Scientist: The target is a GCN5-related N-acetyltransferase from Marinomonas.
Target sequence: MTPILRTTELIDIDKITALNCMSNPFPWSDRLIKESILNRVSWVLESTSNDSDDGKVVAWLVASSICGQSELELVLVDKAERRKGYAESLLLVWKQWALEHQHDELQLEVRESNNGAIRLYKKMGFEEVGRRKNYYTNDSGKEAACLMSLFLK
Starting minibinder: SEVKRLIAEAEAILADPDGPYNDVFYLMGAIVENLPDEAKKEAAKEKLRELMQRYRDEGYSIAYFDPNDPEAKELTKEMYKEFKAAVQ

Modelled complex:
């Protein structure tokens, strides 16, 4: 079954809270989830079931939108639904939305060791613009963040 | 007015010891979009983009929030004062 990609709505809060609890290693508070739906841009991928129950949210992307700049804040994919291209689908919708809404720049941060994500972002048009040393924690200590921007025309 | 409501919300966050101070940047963006005078709106937009860049240059993230970072909170307060002066 192909999940439905759509803009997040307030009715999604309970399903997003479930995804956040089960699949976010640093879960957002209920308050932050609600505020992000109200004052940020976000999209869900919703699976449908064979039982005609309400679908569940299997992926969620949140980005800021402040004065023509949009920064990726969170991408969650259900642990059981990974490696199906869901994160990439949401990222491409975010880019298309930003183009349609006359943004000047998209911004994101990624672990310097995450070569797969960095390659994807470069294919989308992102460029490395800096690094923040000791930004992420890993098993051997700390790791730098690669700061990337996509400059739109 | 909507601008007055947004100002009150931002200042309530900054006054709250546990307030999510990075949300103040989103509120400043909303204030800019609700300014009625186009010349003031453009000047406020330029100011807010400058403040956002300075915040990131200091090593902070608008997208991520560390509730236990008093230096980030004080910097956000100082930047909000600078912004508010620019939109008056």
């Amino acid at each position: 079954m192909t999940p439905i990609l759509r803009t997040t709505e307030l009715i999604d809060i309970d399903k997003i809270t479930a995804l956040n609890c089960m699949s976010n290693p640093f879960p957002w508070s209920d308050r932050l989830i609600k505020e992000s739906i109200l004052n940020r841009v976000s999209w869900v991928l919703e699976s449908t079931s064979n039982d005609s129950d309400d679908g569940k949210v299997v992926a969620w992307l949140v980005a800021s939108s402040i004065c023509g700049q949009s920064e990726l804040e969170l991408v969650l994919v259900d642990k059981a639904e990974r490696r199906k291209g869901y994160a990439e689908s949401l990222l491409l919708v975010w880019k298309q939305w930003a183009l349609e809404h006359q943004h000047d720049e998209l911004q994101l941060e990624v672990r310097e060791s995450n070569n797969g994500a960095i390659r994807l972002y470069k294919k989308m048009g992102f460029e490395e613009v800096g690094r923040r040393k000791n930004y992420y924690t890993n098993d051997s200590g700390k790791e730098a963040a690669c700061l990337m921007s996509l400059f739109l025309k | 007015s909507e601008v007055k409501r947004l100002i009150a919300e931002a200042e309530a966050i900054l006054a709250d010891p546990d307030g999510p101070y990075n949300d103040v940047f989103y509120l400043m963006g909303a204030i800019v979009e609700n300014l009625p005078d186009e010349a003031k709106k453009e000047a406020a937009k330029e100011k807010l983009r400058e403040l956002m860049q300075r915040y990131r240059d200091e090593g902070y993230s608008i997208a991520y929030f560390d509730p236990n970072d008093p230096e980030a909170k004080e910097l956000t307060k100082e930047m909000y004062k600078e912004f508010k002066a620019a939109v008056q």
Everything said here about structure and binding is inferred by computation, not observed in an experiment. The first trial puts lysine in place of Arg49, in the binder's third helix. Arg49 forms a salt bridge with the target's Asp104, hydrogen-bonds to the backbone of its Cys67, and rests against Cys67 and Gln69. What does lysine do?

Colleague: It is expected to bind about as well as the arginine, so the starting design remains the current lead. Lys49 keeps the salt bridge to the target's Asp104 but loses the contacts with Cys67 and Gln69. The likely reason for the small effect is that the positive charge opposite Asp104 survives.

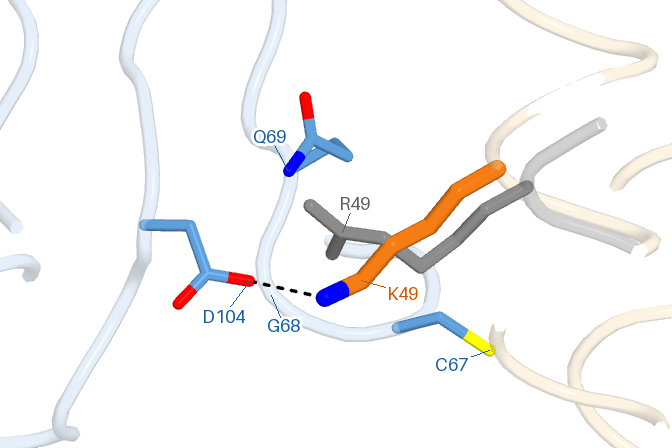
Lysine in place of the binder's Arg49, with the old side chain gray, the new one orange and the target's Cys67, Gly68, Gln69 and Asp104 blue. In every panel, a dashed line is a polar contact in that particular model; only those that persist from model to model count as bonds in the text.

Scientist: The second trial turns to the loop after that helix, with serine in place of Gly59. The glycine only grazes the target's Arg132. What follows from adding a small polar side chain?

Colleague: The modelled interface deteriorates badly, and the mutation is dropped. The model finds no placement of the variant it can trust, so there are no new contacts to read. Glycine is the most flexible residue, and the loop may depend on that, but this is a guess the contacts can't test.

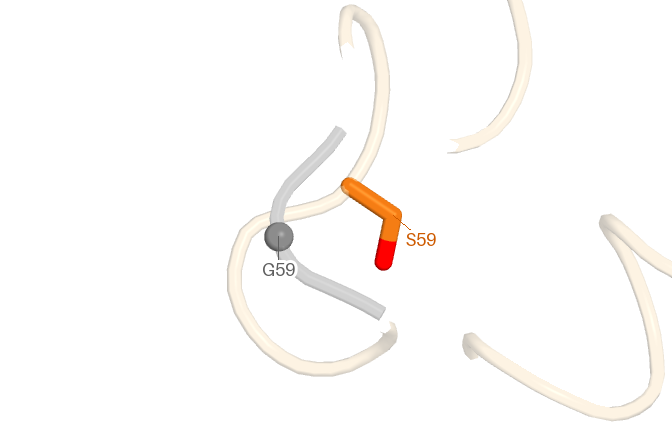
Serine in place of the binder's Gly59, laid onto the earlier design's pose, with no target residue close enough to be drawn.

Scientist: Next is tyrosine in place of Arg56, near the end of the third helix. The arginine hydrogen-bonds to the target's Gln69. Can an aromatic side chain take over there?

Colleague: The variant is expected to be a weaker binder, by a clear margin, and the current lead stays as it was. Again no reliable pose emerges, so Tyr56 can't be assigned any contacts. One plausible reason is the lost positive charge, since the target has acidic residues, Glu71 and Glu109, in this area.

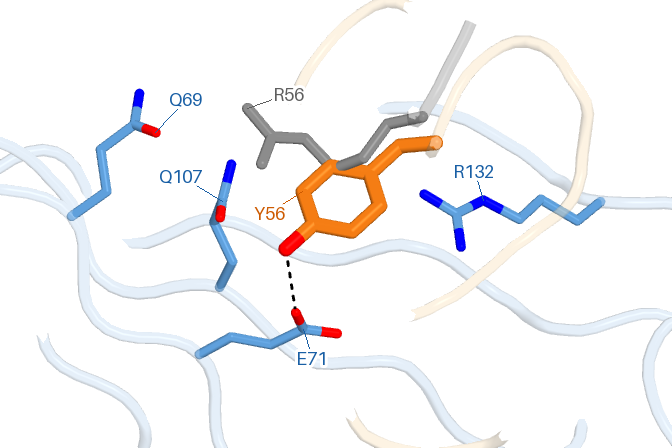
Tyrosine in place of the binder's Arg56, with the target's Gln69, Glu71, Gln107 and Arg132.

Scientist: The fourth trial puts phenylalanine in place of Val32, in the second helix. The valine rests against the target's Cys67. What does the larger hydrophobic side chain change?

Colleague: Very little: predicted binding is about level, and the mutation isn't carried forward. Phe32 still lies against Cys67. Elsewhere, the binder's Gly59 gains a backbone hydrogen bond to the target's Arg132, while Arg56 loses its bond to Gln69. Both side chains are hydrophobic, which probably explains why the swap is tolerated.

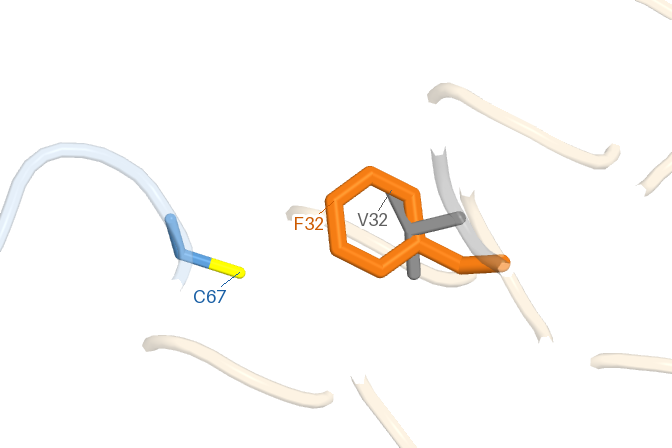
Phenylalanine in place of the binder's Val32, beside the target's Cys67.

Scientist: Trial five also concerns Cys67. It places tyrosine in place of Lys45, in the third helix, where the lysine's chain lies against that cysteine. How does the tyrosine fare?

Colleague: The modelled interface improves, and this version becomes the current lead. Tyr45 stays against the target's Cys67 and adds a hydrogen bond to its backbone. Other contacts shift: Ser61 gains a hydrogen bond to the target's Glu71, while Val32 moves off Cys67. An aromatic ring probably suits this uncharged spot better than a lysine, though this trial can't separate the ring's effect from that of the new hydrogen bond.

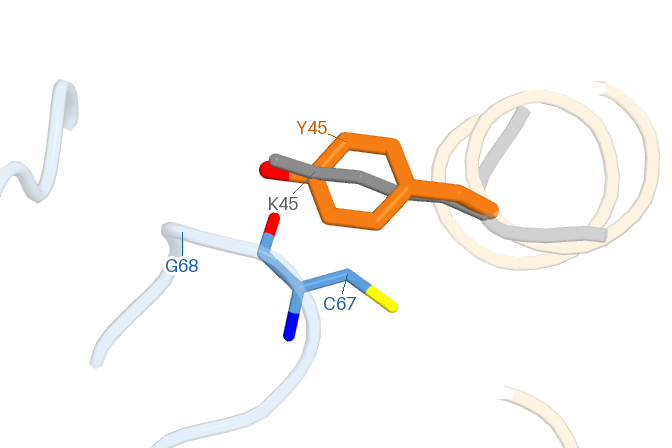
Tyrosine in place of the binder's Lys45, with the target's Cys67 and Gly68.

Scientist: With Tyr45 in place, the sixth trial puts phenylalanine in place of Tyr60, in the loop. Tyr60 hydrogen-bonds to the target's Arg132 through its backbone. Does losing the hydroxyl matter?

Colleague: Not noticeably. The two are predicted to bind about equally, and the current lead is unchanged. Phe60 now rests against Arg132 instead of making the backbone bond. Nearby, the binder's Arg56 gains a salt bridge with the target's Glu109, and Tyr64 moves off that glutamate. Since the tyrosine's contact came from its backbone, the hydroxyl was probably doing little.

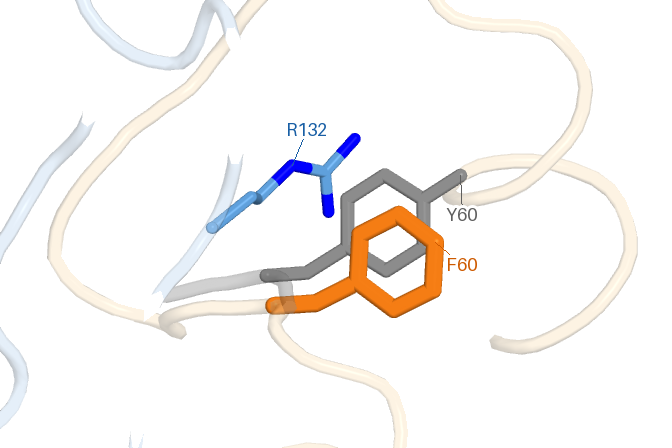
Phenylalanine in place of the binder's Tyr60, beside the target's Arg132.

Scientist: Trial seven makes two mutations in the third helix: leucine in place of Arg49 and histidine in place of Gln53. Arg49 holds the target's Asp104 by a salt bridge and also contacts Cys67, including its backbone. Gln53 is at the fringe, near Glu105. What happens?

Colleague: The pair is expected to be a far weaker binder, and neither mutation is kept. The model offers no dependable pose, so the new side chains have no contacts to report. Leucine can't form a salt bridge with Asp104, which may be much of the problem, but histidine's share can't be separated out.

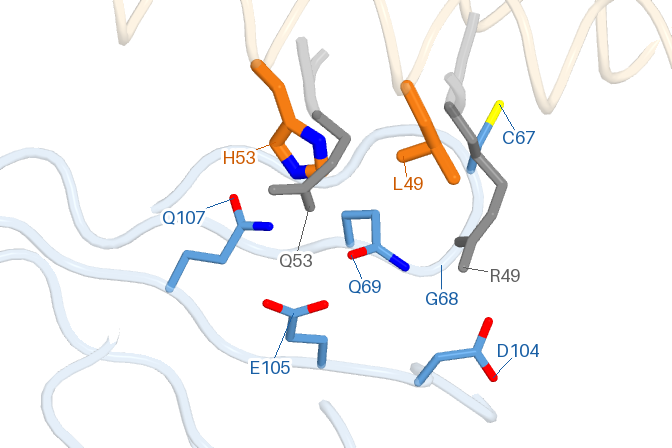
Leucine in place of the binder's Arg49 and histidine in place of Gln53, with the target's Cys67, Gly68, Gln69, Asp104, Glu105 and Gln107.

Scientist: The eighth trial returns to Tyr60, this time with aspartate in its place. The tyrosine still makes its backbone hydrogen bond to the target's Arg132. Would a negative charge near that arginine help?

Colleague: On charge alone one might expect so, yet the modelled interface deteriorates severely. The current lead stands. No trustworthy pose is found, so the contacts don't explain the result. Aspartate is smaller than tyrosine and has no ring, and that loss may outweigh any attraction to Arg132.

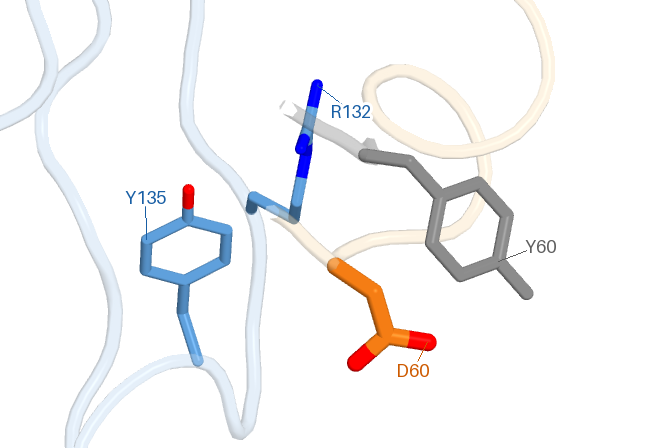
Aspartate in place of the binder's Tyr60, with the target's Arg132 and Tyr135.

Scientist: Trial nine changes two neighbors in the second helix: glutamate in place of Asn22 and valine in place of Asp23. Asn22 has no lasting contact. Asp23 forms salt bridges with the target's Arg31 and Arg40, but also sits near the like-charged Glu35. What is the net effect?

Colleague: Close to zero: predicted binding is about the same, so neither is carried forward. Glu22 takes up a salt bridge with the target's Arg31, while Val23 merely brushes Glu35 and Asn39. The acidic charge has in effect moved one position along, which may be why the two mutations roughly cancel.

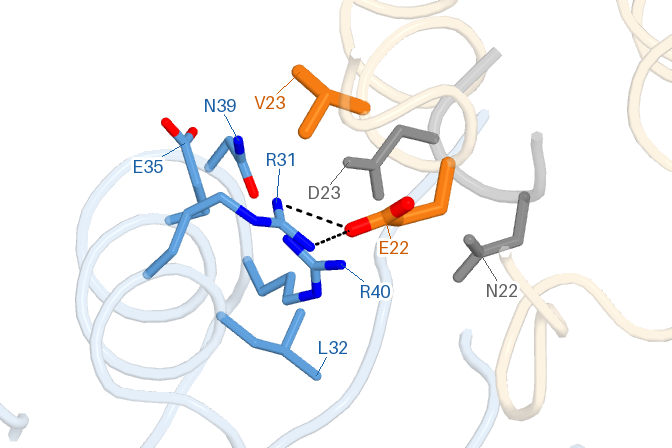
Glutamate in place of the binder's Asn22 and valine in place of Asp23, with the target's Arg31, Leu32, Glu35, Asn39 and Arg40.

Scientist: In trial ten, valine stands in place of Leu48, in the third helix. The leucine lies against the target's Ile66 and Cys67. What does the shorter side chain do?

Colleague: It is expected to be a stronger binder, and it joins Tyr45 in the current lead. Val48 keeps its contact with Cys67 but gives up Ile66. In exchange, the binder's Val32 settles against Cys67 again and Arg56 regains its hydrogen bond to Gln69. A smaller hydrophobic side chain may let the neighbors sit closer to the target.

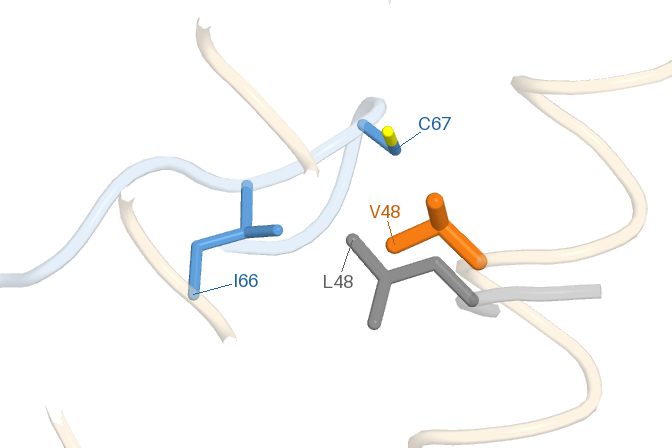
Valine in place of the binder's Leu48, with the target's Ile66 and Cys67.

Scientist: Trial eleven pairs serine in place of Arg56 with glutamate in place of Ser61, in the loop. Arg56 now hydrogen-bonds to the target's Gln69 and Gln107 and forms a salt bridge with Glu71. Ser61 lies loosely near Glu71, Glu109, Arg132 and Tyr135. How does the pair do?

Colleague: The modelled interface deteriorates clearly, and the current lead is kept. Ser56 bonds to the target's Arg132 through both its backbone and its side chain, and Glu61 reaches Tyr135. But Glu61 also lies close to Glu109, a like charge, and the salt bridge to Glu71 is gone. That unfavorable shift in charge probably contributes, though the two mutations can't be judged separately.

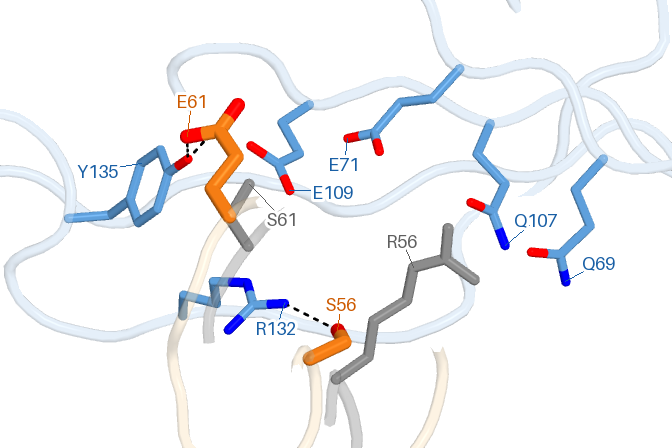
Serine in place of the binder's Arg56 and glutamate in place of Ser61, with the target's Gln69, Glu71, Gln107, Glu109, Arg132 and Tyr135.

Scientist: Trial twelve puts leucine back in place of Val48 and adds lysine in place of Met52, one turn further along the same helix. Val48 touches the target's Cys67, and Met52 lies against Ile66 and Gln69. What comes of it?

Colleague: A far weaker binder is expected, and both mutations are rejected. The binder takes up a different pose, in which Leu48 has no steady contact and Lys52 forms a salt bridge with the target's Glu71. Putting a charge where a hydrophobic side chain met Ile66 may be costly, but the blame can't be divided between the two.

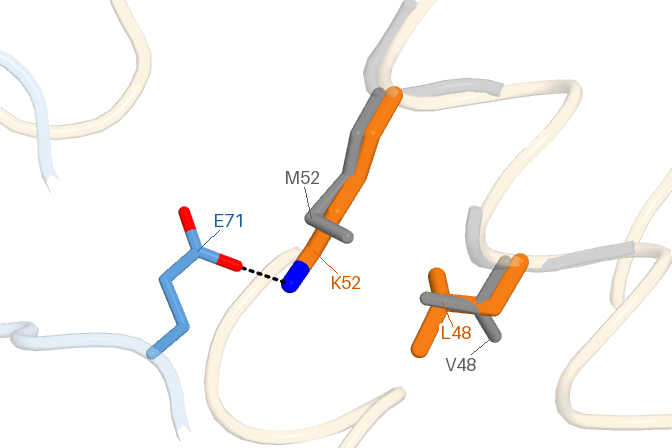
Leucine in place of the binder's Val48 and lysine in place of Met52, with the old binder laid onto the new pose and the target's Glu71 shown.

Scientist: Trial thirteen goes back to the second helix, with glutamate in place of Asp23 and histidine in place of Tyr26. In the current lead Asp23 hardly reaches the target's Arg40. Tyr26 hydrogen-bonds to Arg40 and Glu73 and rests against Arg40, Ser64 and Ile66. What do the replacements do?

Colleague: Together they are expected to make a stronger binder, and both enter the current lead. Glu23 now forms a salt bridge with the target's Arg40. His26 keeps every contact of the tyrosine except the bond to Glu73, and Ala63 also drifts off Glu73. Glutamate carries the same charge on a longer chain, which probably helps it reach Arg40, but how much each mutation adds is unknown.

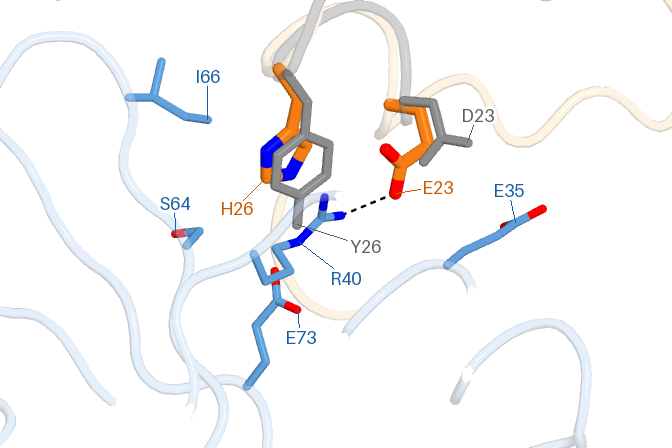
Glutamate in place of the binder's Asp23 and histidine in place of Tyr26, with the target's Glu35, Arg40, Ser64, Ile66 and Glu73.

Scientist: Trial fourteen tries phenylalanine in place of Tyr60 again, now on the improved background. The tyrosine's contact is still a backbone hydrogen bond to the target's Arg132. Is the answer different?

Colleague: No, predicted binding again barely moves, and tyrosine stays. Phe60 makes the same backbone bond to Arg132, and the binder's Ser61 comes to rest against the target's Tyr135. The ring is retained and the backbone contact is unaffected, so a near-neutral result makes sense.

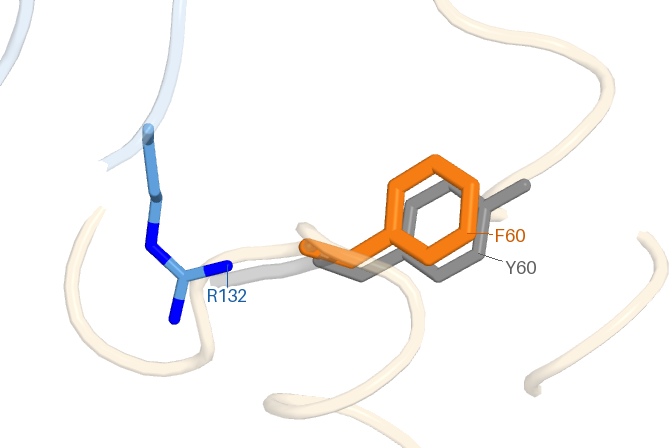
Phenylalanine in place of the binder's Tyr60, beside the target's Arg132, on the later background.

Scientist: Trial fifteen puts glycine in place of Arg49, removing the whole side chain. The arginine has its salt bridge to the target's Asp104 and its contacts with Cys67, backbone included. What is left without it?

Colleague: Not enough: the modelled interface deteriorates sharply, and the arginine is retained. Gly49 makes only a backbone hydrogen bond to the target's Gln69. Tyr45 picks up a bond to Asp104, but the loop loses several contacts, among them Tyr64's bond to the backbone of Glu73. The missing positive charge opposite Asp104 is the likeliest cause.

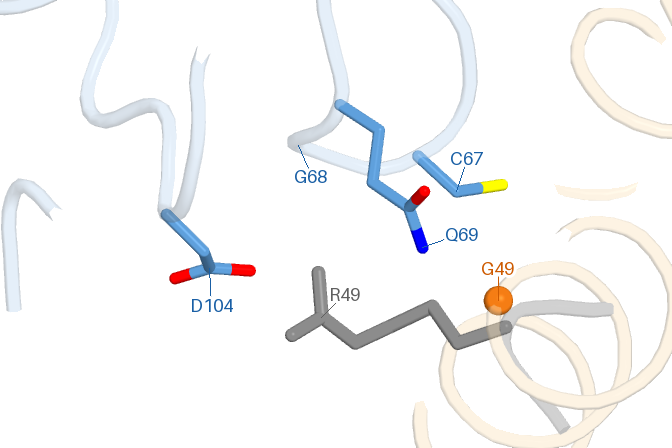
Glycine in place of the binder's Arg49, with the target's Cys67, Gly68, Gln69 and Asp104.

Scientist: Trial sixteen has lysine in place of Tyr64, in the loop. The tyrosine hydrogen-bonds to the backbone of the target's Glu73 and rests against Glu109. What happens when both contacts are at stake?

Colleague: Both disappear, yet predicted binding stays about the same, and the current lead is unaltered. Lys64 lies against the target's Tyr135 instead. That new contact may make up for the lost ones, or they may have mattered little to begin with.

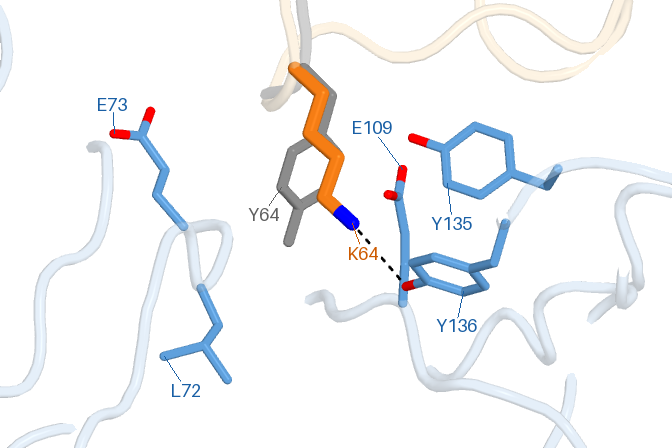
Lysine in place of the binder's Tyr64, with the target's Leu72, Glu73, Glu109, Tyr135 and Tyr136.

Scientist: Trial seventeen puts phenylalanine in place of Tyr45. That tyrosine hydrogen-bonds to the backbone of the target's Cys67 and Gly68 and lies against Cys67. How much do the bonds count?

Colleague: Little, by this prediction. The phenylalanine is expected to bind about as well, and the tyrosine is kept. Phe45 still rests against Cys67, without the hydrogen bonds. This suggests that the ring does most of the work at this position.

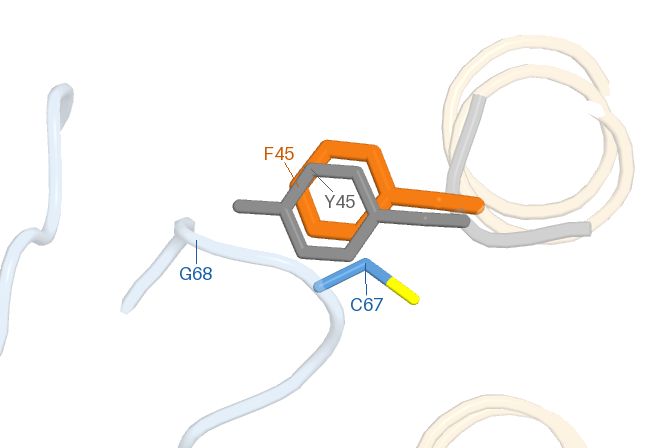
Phenylalanine in place of the binder's Tyr45, with the target's Cys67 and Gly68.

Scientist: Trial eighteen puts leucine in place of Phe25, in the second helix. The phenylalanine just skims the target's Ile66. Does so slight a contact matter?

Colleague: The position does: the variant is expected to be a far weaker binder, and the current lead holds. Leu25 skims Ile66 just as before, so its own contact explains nothing. Other contacts slip, including Arg49 against Cys67 and the backbone bond from Tyr60 to Arg132. The ring may support the binder's own shape, but that is conjecture.

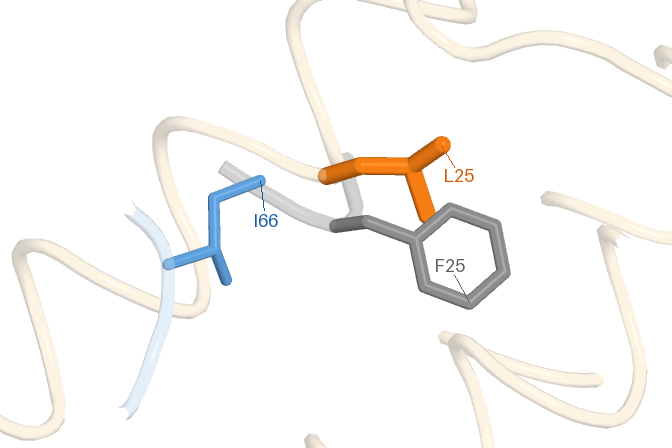
Leucine in place of the binder's Phe25, beside the target's Ile66.

Scientist: That was the last trial. Which design comes out best?

Colleague: The version from trial thirteen, which differs from the start by Glu23, His26, Tyr45 and Val48. It is expected to be a far stronger binder than the starting design, and the model is confident in its interface.
Final sequence: SEVKRLIAEAEAILADPDGPYNEVFHLMGAIVENLPDEAKKEAAYEKVRELMQRYRDEGYSIAYFDPNDPEAKELTKEMYKEFKAAVQ

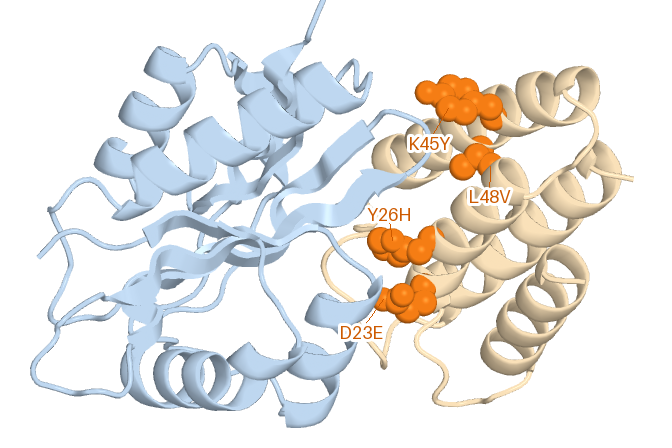
The whole final complex, with the target pale blue, the binder pale orange and the side chains that differ from the start as orange spheres.

Scientist: So what does this target want from a binder?

Colleague: Around the target's Cys67 and Asp104, the predictions favor a positive charge at binder position 49, where lysine does about as well as arginine and glycine fails badly. They favor an aromatic ring at 45, with or without its hydroxyl, and a compact hydrophobic side chain at 48, where valine beats leucine. Position 32 accepts valine or phenylalanine.

Scientist: And toward Arg40 and the loop?

Colleague: Glutamate at 23 with histidine at 26 is the favored pair facing the target's Arg40, though they were only tested together. An acid at 23 isn't strictly required, since valine there was tolerated alongside glutamate at 22. Arginine looks best at 56, near Gln69, Gln107 and Glu71. Position 60 wants an aromatic residue, and 64 is permissive.

Scientist: What should be avoided?

Colleague: Removing the charge at 49, changing Gly59 to serine, putting aspartate at 60, or trimming Phe25 to leucine, even though 25 and 59 hardly touch the target. With less certainty, because other mutations came along, the predictions also disfavor lysine at 52, opposite Ile66, and glutamate at 61, close to the target's Glu109.